# Designing a nanobody against a PemK/MazF family toxin

The target is a type II toxin-antitoxin system PemK/MazF family toxin from Pseudomonadaceae.

Target sequence: MPLPFYPPPGQIVVCDFEGMKAPEIVKRRPAIVISPKLRGRKGLCTVVPISTTEPHREMEHHFRLRIEPALPNPYGAQDVWVKCDMVYTVCFERLNLPWGKDGSGKRQFVNQHVSADDLQAIQRCMLAALGFGELARYL

Starting nanobody, numbered sequentially along the chain: QVQLQESGGGLVQAGGSLRLSCAVSGITSSDYFVYWYRQAPGKQRELVAIIDPDGNALYADSAKGRFTISRDNTKNTVYLQMDNLKPEDTAVYYCNALFGLTNYWGQGTQVTVSS

This is the structural model for those sequences.
């Protein structure tokens, strides 16, 4: 079921990237909402994905993030990397909140945001990855 | 200066209804999210419902079909209508508002559902 609203900046969501082509992301992954709602645009959200795969070497377009508390399985890794170069605008049908099952087996949604400081760092990392690194220093 | 005040909690028999209110002060616009959470003794706090600035809502599975979140932007107040209450709904209910990347919390209101 699609999200019924535009998630606020910093919201952690799960995005289904099915239908994209490798080496794009092609599977369901957590992602971070990086932009505010834009007036006049409906049903679209801009995100950057989260990866649990440790990069071969540290990359300037990845931001190391600690998620506390851990998201529900299968996304429970807490030390993760935000791929700030992979900027996706997707429809709400691709998005959900992370969820796990409670003790009775019912779905329990997780409403979790990155900190304001982490969001700003992710946005700066994205600007650098898109070739706007000089402008990011003035923010 | 932003403050949230919950009200409307109390004791009610199973099958009954309560309406919780979250009065938001110190914000001059309606451009904020409101979340209702609840926490029962010995359990982790859990999300109950979300409402965005335009009144679009999302519900936890435990609340869907029984609870309705709504807002009155002229009063800067968000409501949680709780119908067909069950003993397992017994908890302290908290409202939380997200405005300008900052979360603001109320102090909570107790809901007790007797069998």

All structures and binding effects here are computed rather than measured, so they may be mistaken.

## Proline 53 to aspartate

Pro53, in the nanobody's CDR2 loop, has no lasting contact with the target. Replacing it with aspartate is predicted to be harmful, so the starting sequence remains the parent for the next design.

Asp53 does form a salt bridge with the target's Lys37. However, the binder's Asp54 already pairs with that lysine, and a second negative charge may add too little to pay for losing proline's rigidity.

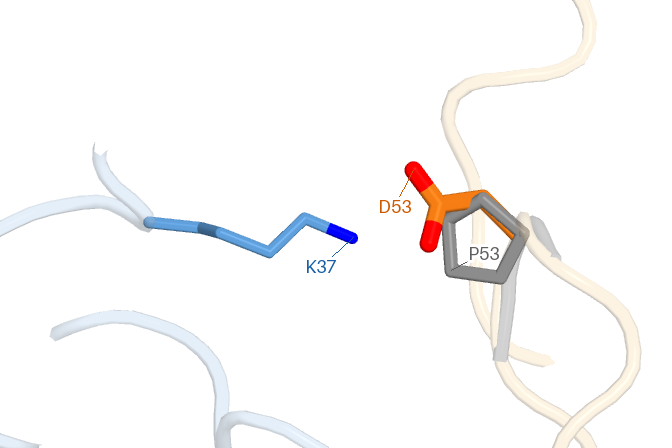
Proline 53 to aspartate near Lys37, with the old side chain in gray, the new one in orange and the target in blue. Each close-up shows one of several predicted models, with close polar atoms joined by dashes; the description keeps to bonds found in a majority of the models.

## Alanine 57 to tyrosine

Ala57, also in CDR2, only grazes the target's Pro4. With tyrosine here, predicted affinity is essentially unchanged, and the parent keeps alanine. The much larger ring also just brushes Pro4, suggesting that it finds no surface to settle against.

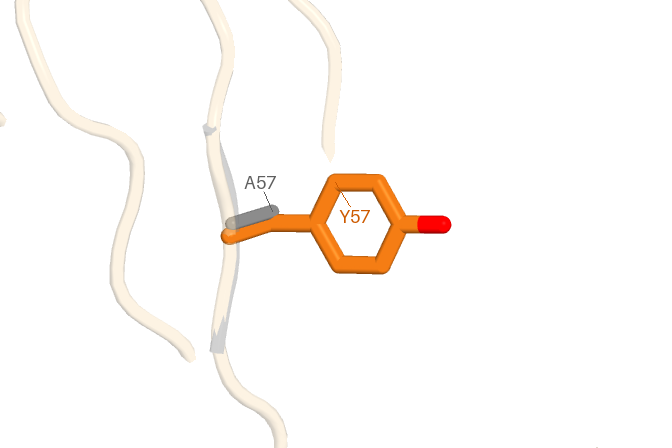
Alanine 57 to tyrosine, with no target residue close enough to be drawn.

## Leucine 101 to glutamine

In CDR3, Leu101 rests against the target's helical residues Ala116 and Leu119. Glutamine is predicted to be harmless but no improvement, so leucine stays. Gln101 keeps the contact with Ala116 and loses Leu119, which suggests that this hydrophobic contact contributes little.

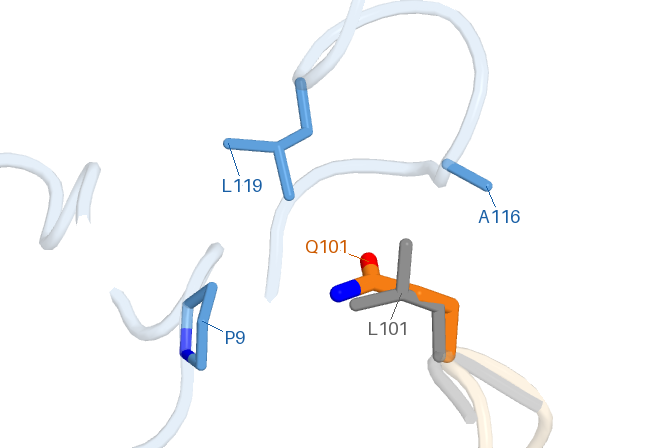
Leucine 101 to glutamine, beside the target's Pro9, Ala116 and Leu119.

## Tyrosine 35 to lysine

Tyr35 of CDR1 lies against Asn111, on a strand of the target. The lysine design is predicted to bind far more weakly and is dropped. It has no reliable modelled position on the target. A flexible, charged chain may be a poor replacement for a flat ring in this part of the interface.

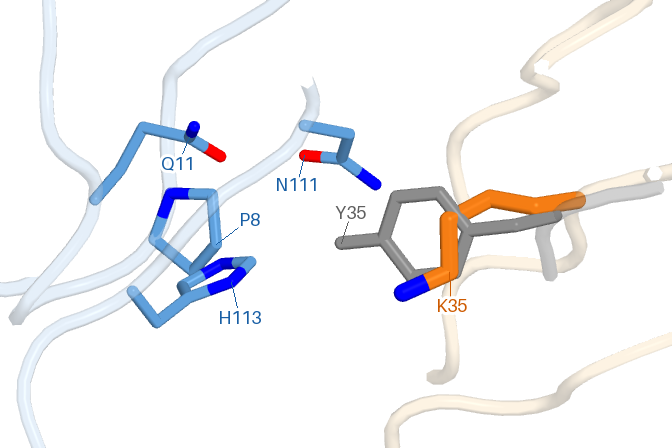
Tyrosine 35 to lysine, with the target's Pro8, Gln11, Asn111 and His113.

## Tyrosine 35 to valine

The same tyrosine, still packed against the target's Asn111, now becomes valine. The modelled interaction is about as strong as before, and the parent is retained.

Val35 hardly reaches Asn111. Elsewhere in the binder, Tyr37 loses its hydrogen bond to Asn111 and Leu98 leaves the target's Pro8, while Ile50 gains contact with Asn111. That repacking may offset the losses.

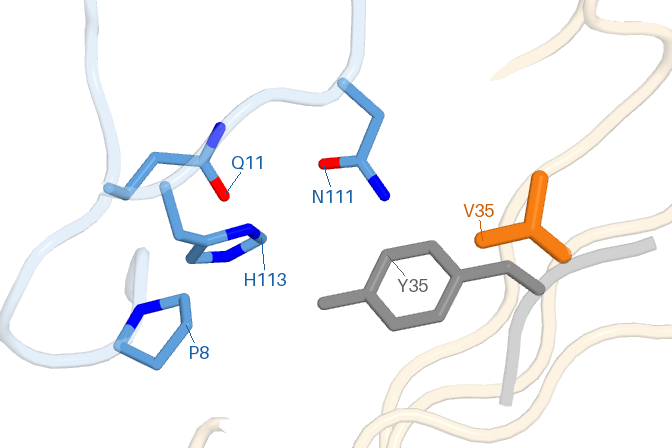
Tyrosine 35 to valine, with the target's Pro8, Gln11, Asn111 and His113.

## Leucine 98 to serine

Leu98 in CDR3 contacts both Pro8 and His113 of the target. Serine is expected to reduce affinity and is not kept. Ser98 holds on to neither residue, probably because it is too short and polar to cover their rings. A new contact between the binder's Asn56 and the target's Pro4 apparently cannot compensate.

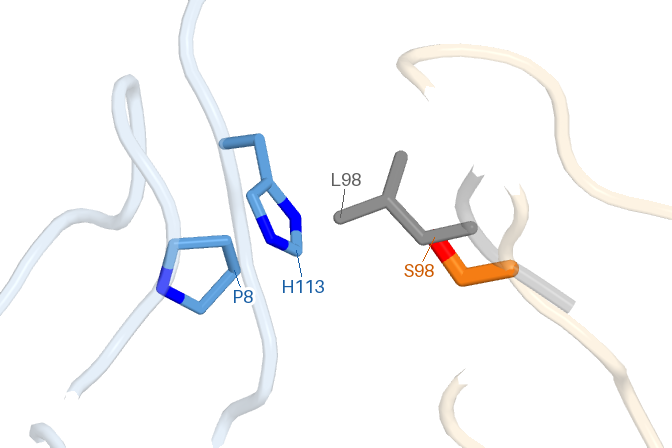
Leucine 98 to serine, next to the target's Pro8 and His113.

## Aspartate 52 to leucine

Asp52 sits in CDR2, against the target's Phe5. Predicted affinity decreases sharply with leucine, so aspartate stays.

No convincing bound arrangement emerges, leaving the cause uncertain. Leucine might seem a natural partner for phenylalanine, but it is bulkier than aspartate and cannot accept hydrogen bonds, which may matter near the target's backbone or within CDR2 itself.

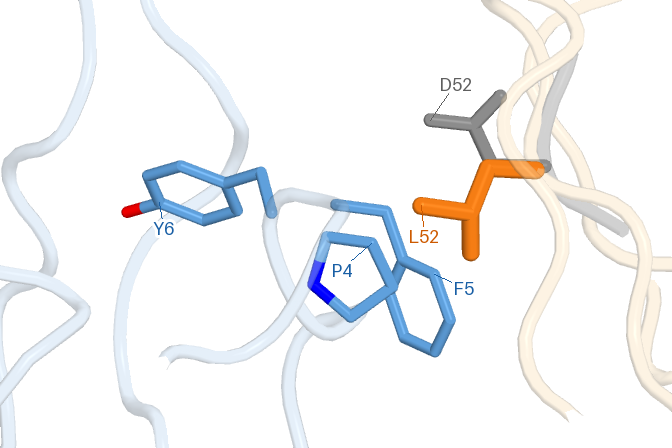
Aspartate 52 to leucine, laid onto the parent's pose near the target's Pro4, Phe5 and Tyr6.

## Phenylalanine 33 to proline

The ring of Phe33, in CDR1, lies against the target's Phe5 and Pro8. Proline is predicted to be helpful, and this design becomes the parent.

Pro33 itself makes only glancing contact with Pro8. The new contacts are in the binder's CDR2, where Asp52 hydrogen bonds to the backbone of the target's Tyr6 and Asn56 packs against Phe5. Removing the large ring may let this stretch of the target sit closer to CDR2.

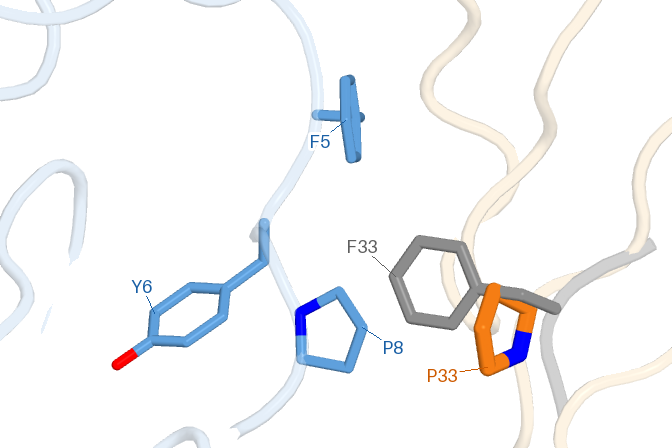
Phenylalanine 33 to proline, with the target's Phe5, Tyr6 and Pro8.

## Alanine 57 to tyrosine, with Pro33

In the new parent, Ala57 still only skims the target's Pro4. Tyrosine again leaves predicted affinity about level and is not adopted. Its own contact remains marginal. The binder's Tyr35 gains contact with the target's His113, and Tyr37 bonds to the backbone of Asn111, but these shifts bring no clear predicted benefit.

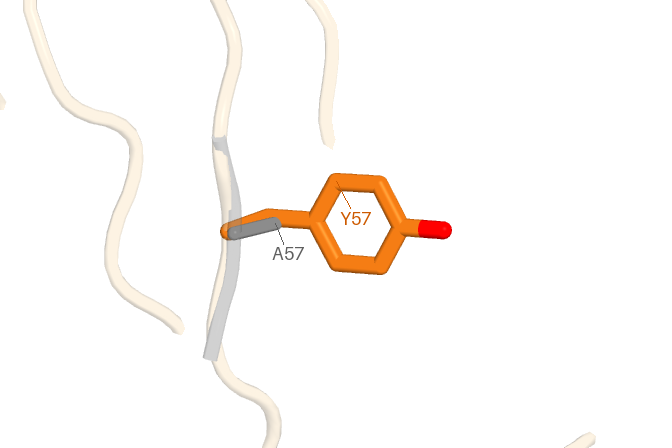
Alanine 57 to tyrosine in the Pro33 parent, with no target residue near enough to show.

## Asparagine 103 to histidine

Asn103 in CDR3 makes no consistent contact with the target. With histidine, the modelled interaction gets stronger, and the substitution joins Pro33 in the parent.

His103 packs against the target's His113 and hydrogen bonds to it. The binder's Tyr35 also gains contact with His113, and Ile50 with Asn111. Histidine probably suits this spot because its ring offers both a flat face and polar nitrogens.

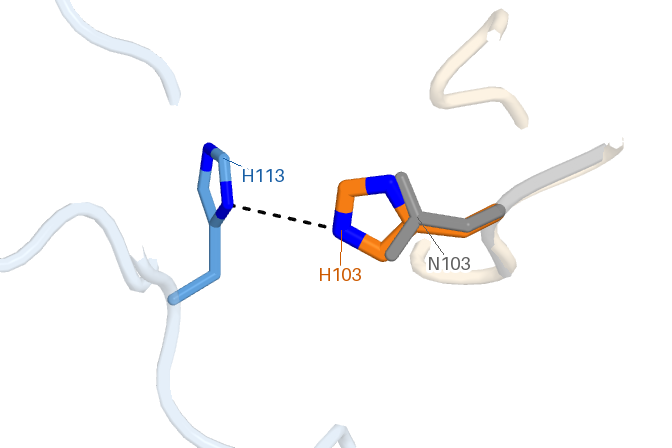
Asparagine 103 to histidine, beside the target's His113.

## Asparagine 56 to tyrosine

Asn56 in CDR2 has rested against the target's Phe5 since Pro33 arrived. Tyrosine is expected to reduce affinity greatly, and the parent stands.

Tyr56 only brushes Pro4 and Phe5. The binder also loses Asp52's hydrogen bond to the Tyr6 backbone, Tyr35's packing against His113 and Ile50's against Asn111. Such scattered losses suggest that the large ring disturbs how the whole nanobody sits.

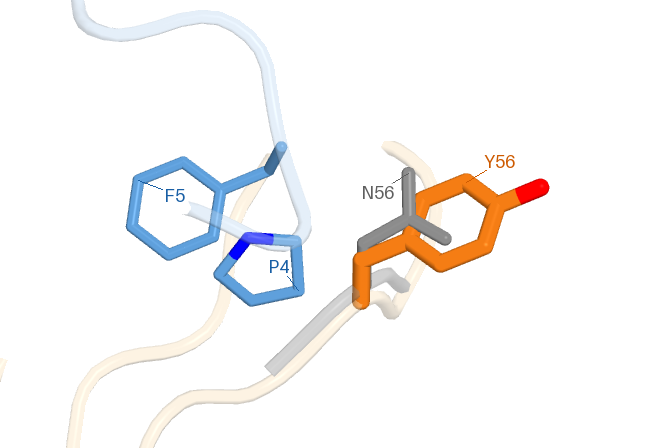
Asparagine 56 to tyrosine, near the target's Pro4 and Phe5.

## Tyrosine 35 to leucine

By now Tyr35 packs against the target's Asn111 and His113, and hydrogen bonds to the latter. Leucine is predicted to be very harmful and is set aside.

The design cannot be placed on the target with confidence. Leucine lacks both the ring and the hydroxyl that could account for tyrosine's hold. Valine lacks them too and was tolerated in an earlier parent, so shape or the changed surroundings may also matter.

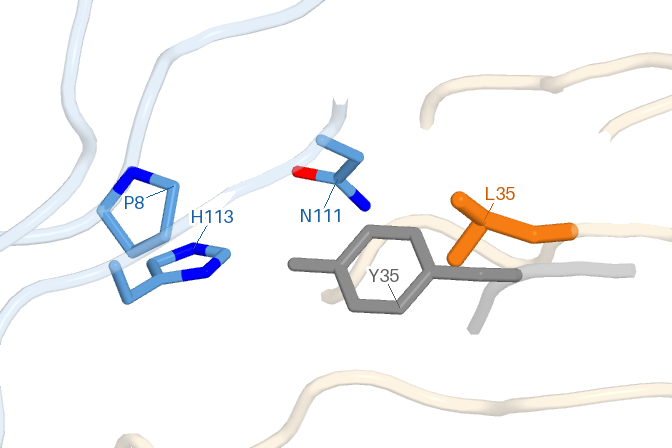
Tyrosine 35 to leucine, with the target's Pro8, Asn111 and His113.

## Tyrosine 59 to leucine

Tyr59, at the end of CDR2, makes only faint contact with the target's Phe109. The leucine design is predicted to bind more tightly and becomes the parent, alongside Pro33 and His103.

Leu59 is just as marginal a partner for Phe109, and the neighboring Leu58 loses contact with the target's Leu97. The contacts do not explain this gain.

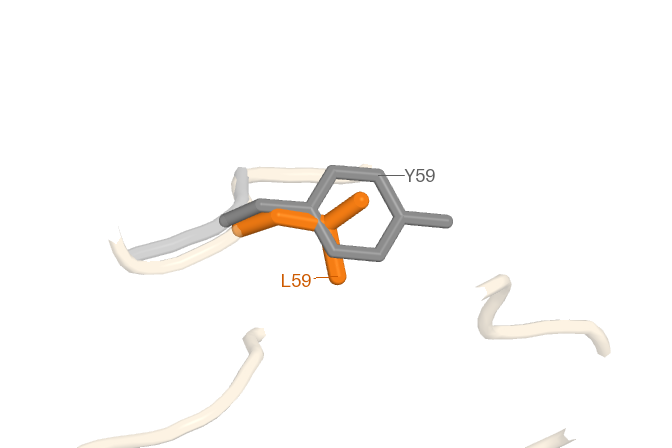
Tyrosine 59 to leucine, with no target residue within drawing range.

## Tyrosine 35 to valine, with Pro33, His103 and Leu59

Valine again replaces Tyr35, which in this parent contacts the target's Asn111 and both packs against and hydrogen bonds to His113. Predicted affinity decreases, so tyrosine remains.

Val35 loses His113 and scarcely meets Asn111, although the binder's Leu58 regains the target's Leu97. The same substitution was neutral in the starting design, where Tyr35 did not engage His113. There is probably more to lose now.

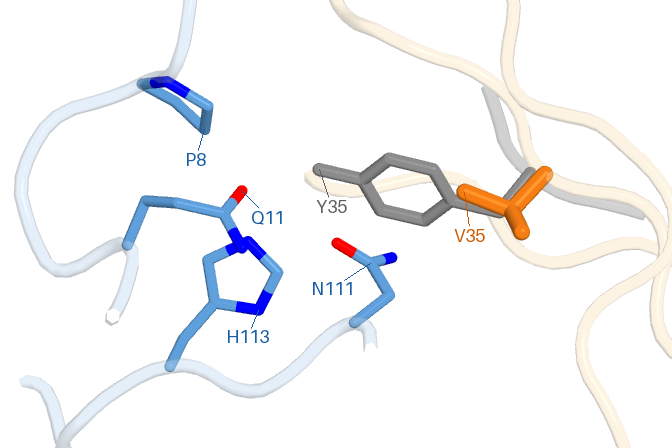
Tyrosine 35 to valine in the updated parent, with the target's Pro8, Gln11, Asn111 and His113.

## Leucine 101 to glutamine, with Pro33, His103 and Leu59

Leu101 still lies against the target's Ala116 and Leu119. Once more, glutamine is predicted to be harmless, and the parent is left as it is. Gln101 again touches Ala116 alone, supporting the idea that the Leu119 contact is dispensable.

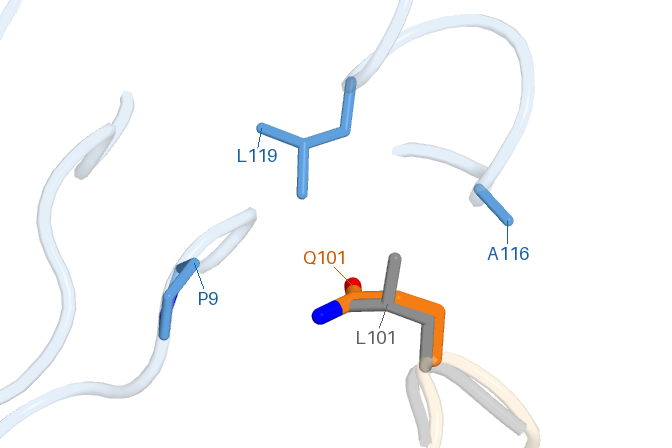
Leucine 101 to glutamine in the updated parent, beside the target's Pro9, Ala116 and Leu119.

## Isoleucine 50 to lysine

Ile50 in CDR2 packs against both Phe5 and Asn111 of the target. The modelled interaction gets much weaker with lysine, and isoleucine is kept. No dependable complex is predicted. Lysine would likely bury a positive charge in a snug space with no acidic partner.

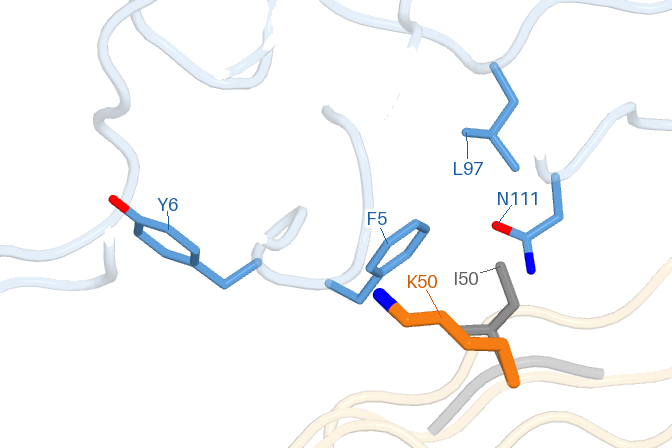
Isoleucine 50 to lysine, laid onto the parent's pose among the target's Phe5, Tyr6, Leu97 and Asn111.

## The resulting nanobody

The best design carries phenylalanine 33 to proline, tyrosine 59 to leucine and asparagine 103 to histidine. It is predicted to bind far more tightly than the starting nanobody, with a confidently modelled interface.

Final sequence: QVQLQESGGGLVQAGGSLRLSCAVSGITSSDYPVYWYRQAPGKQRELVAIIDPDGNALLADSAKGRFTISRDNTKNTVYLQMDNLKPEDTAVYYCNALFGLTHYWGQGTQVTVSS

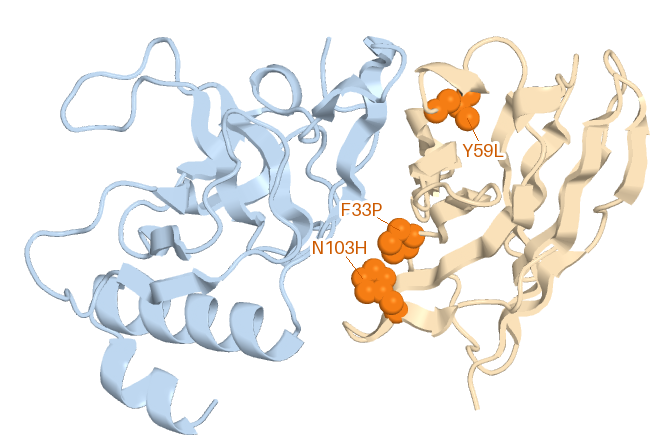
The final complex, with the target in pale blue, the binder in pale orange and the substituted side chains as orange spheres.

## What this target wants from a binder

Around the target's loop from Pro4 to Pro8, the predictions favor a close fit of modest side chains: hydrophobic Ile50, small polar Asn56, and Asp52 accepting a hydrogen bond from the Tyr6 backbone. Proline is preferred to phenylalanine at binder position 33.

Around the target's Asn111 and His113, they favor rings that can also hydrogen bond, namely the binder's Tyr35 and His103, with hydrophobic Leu98 spanning Pro8 and His113. Leucine is also preferred to tyrosine at binder position 59, for unclear reasons, while positions 57 and 101 tolerate the substitutions tried.

Other binder residues support the modelled interface but were never varied. Leu58 covers the target's Pro4, Phe5 and Phe109, Tyr37 and Glu46 hydrogen bond to Asn111 and Gln108 respectively, and Asp54 and Asp61 pair with Lys37 and Arg107.

The predictions argue against lysine at binder positions 35 and 50, leucine at 52, aspartate at 53, a bulky ring at 56 and serine at 98. Once Tyr35 engages the target's His113, they also disfavor trading it for valine or leucine.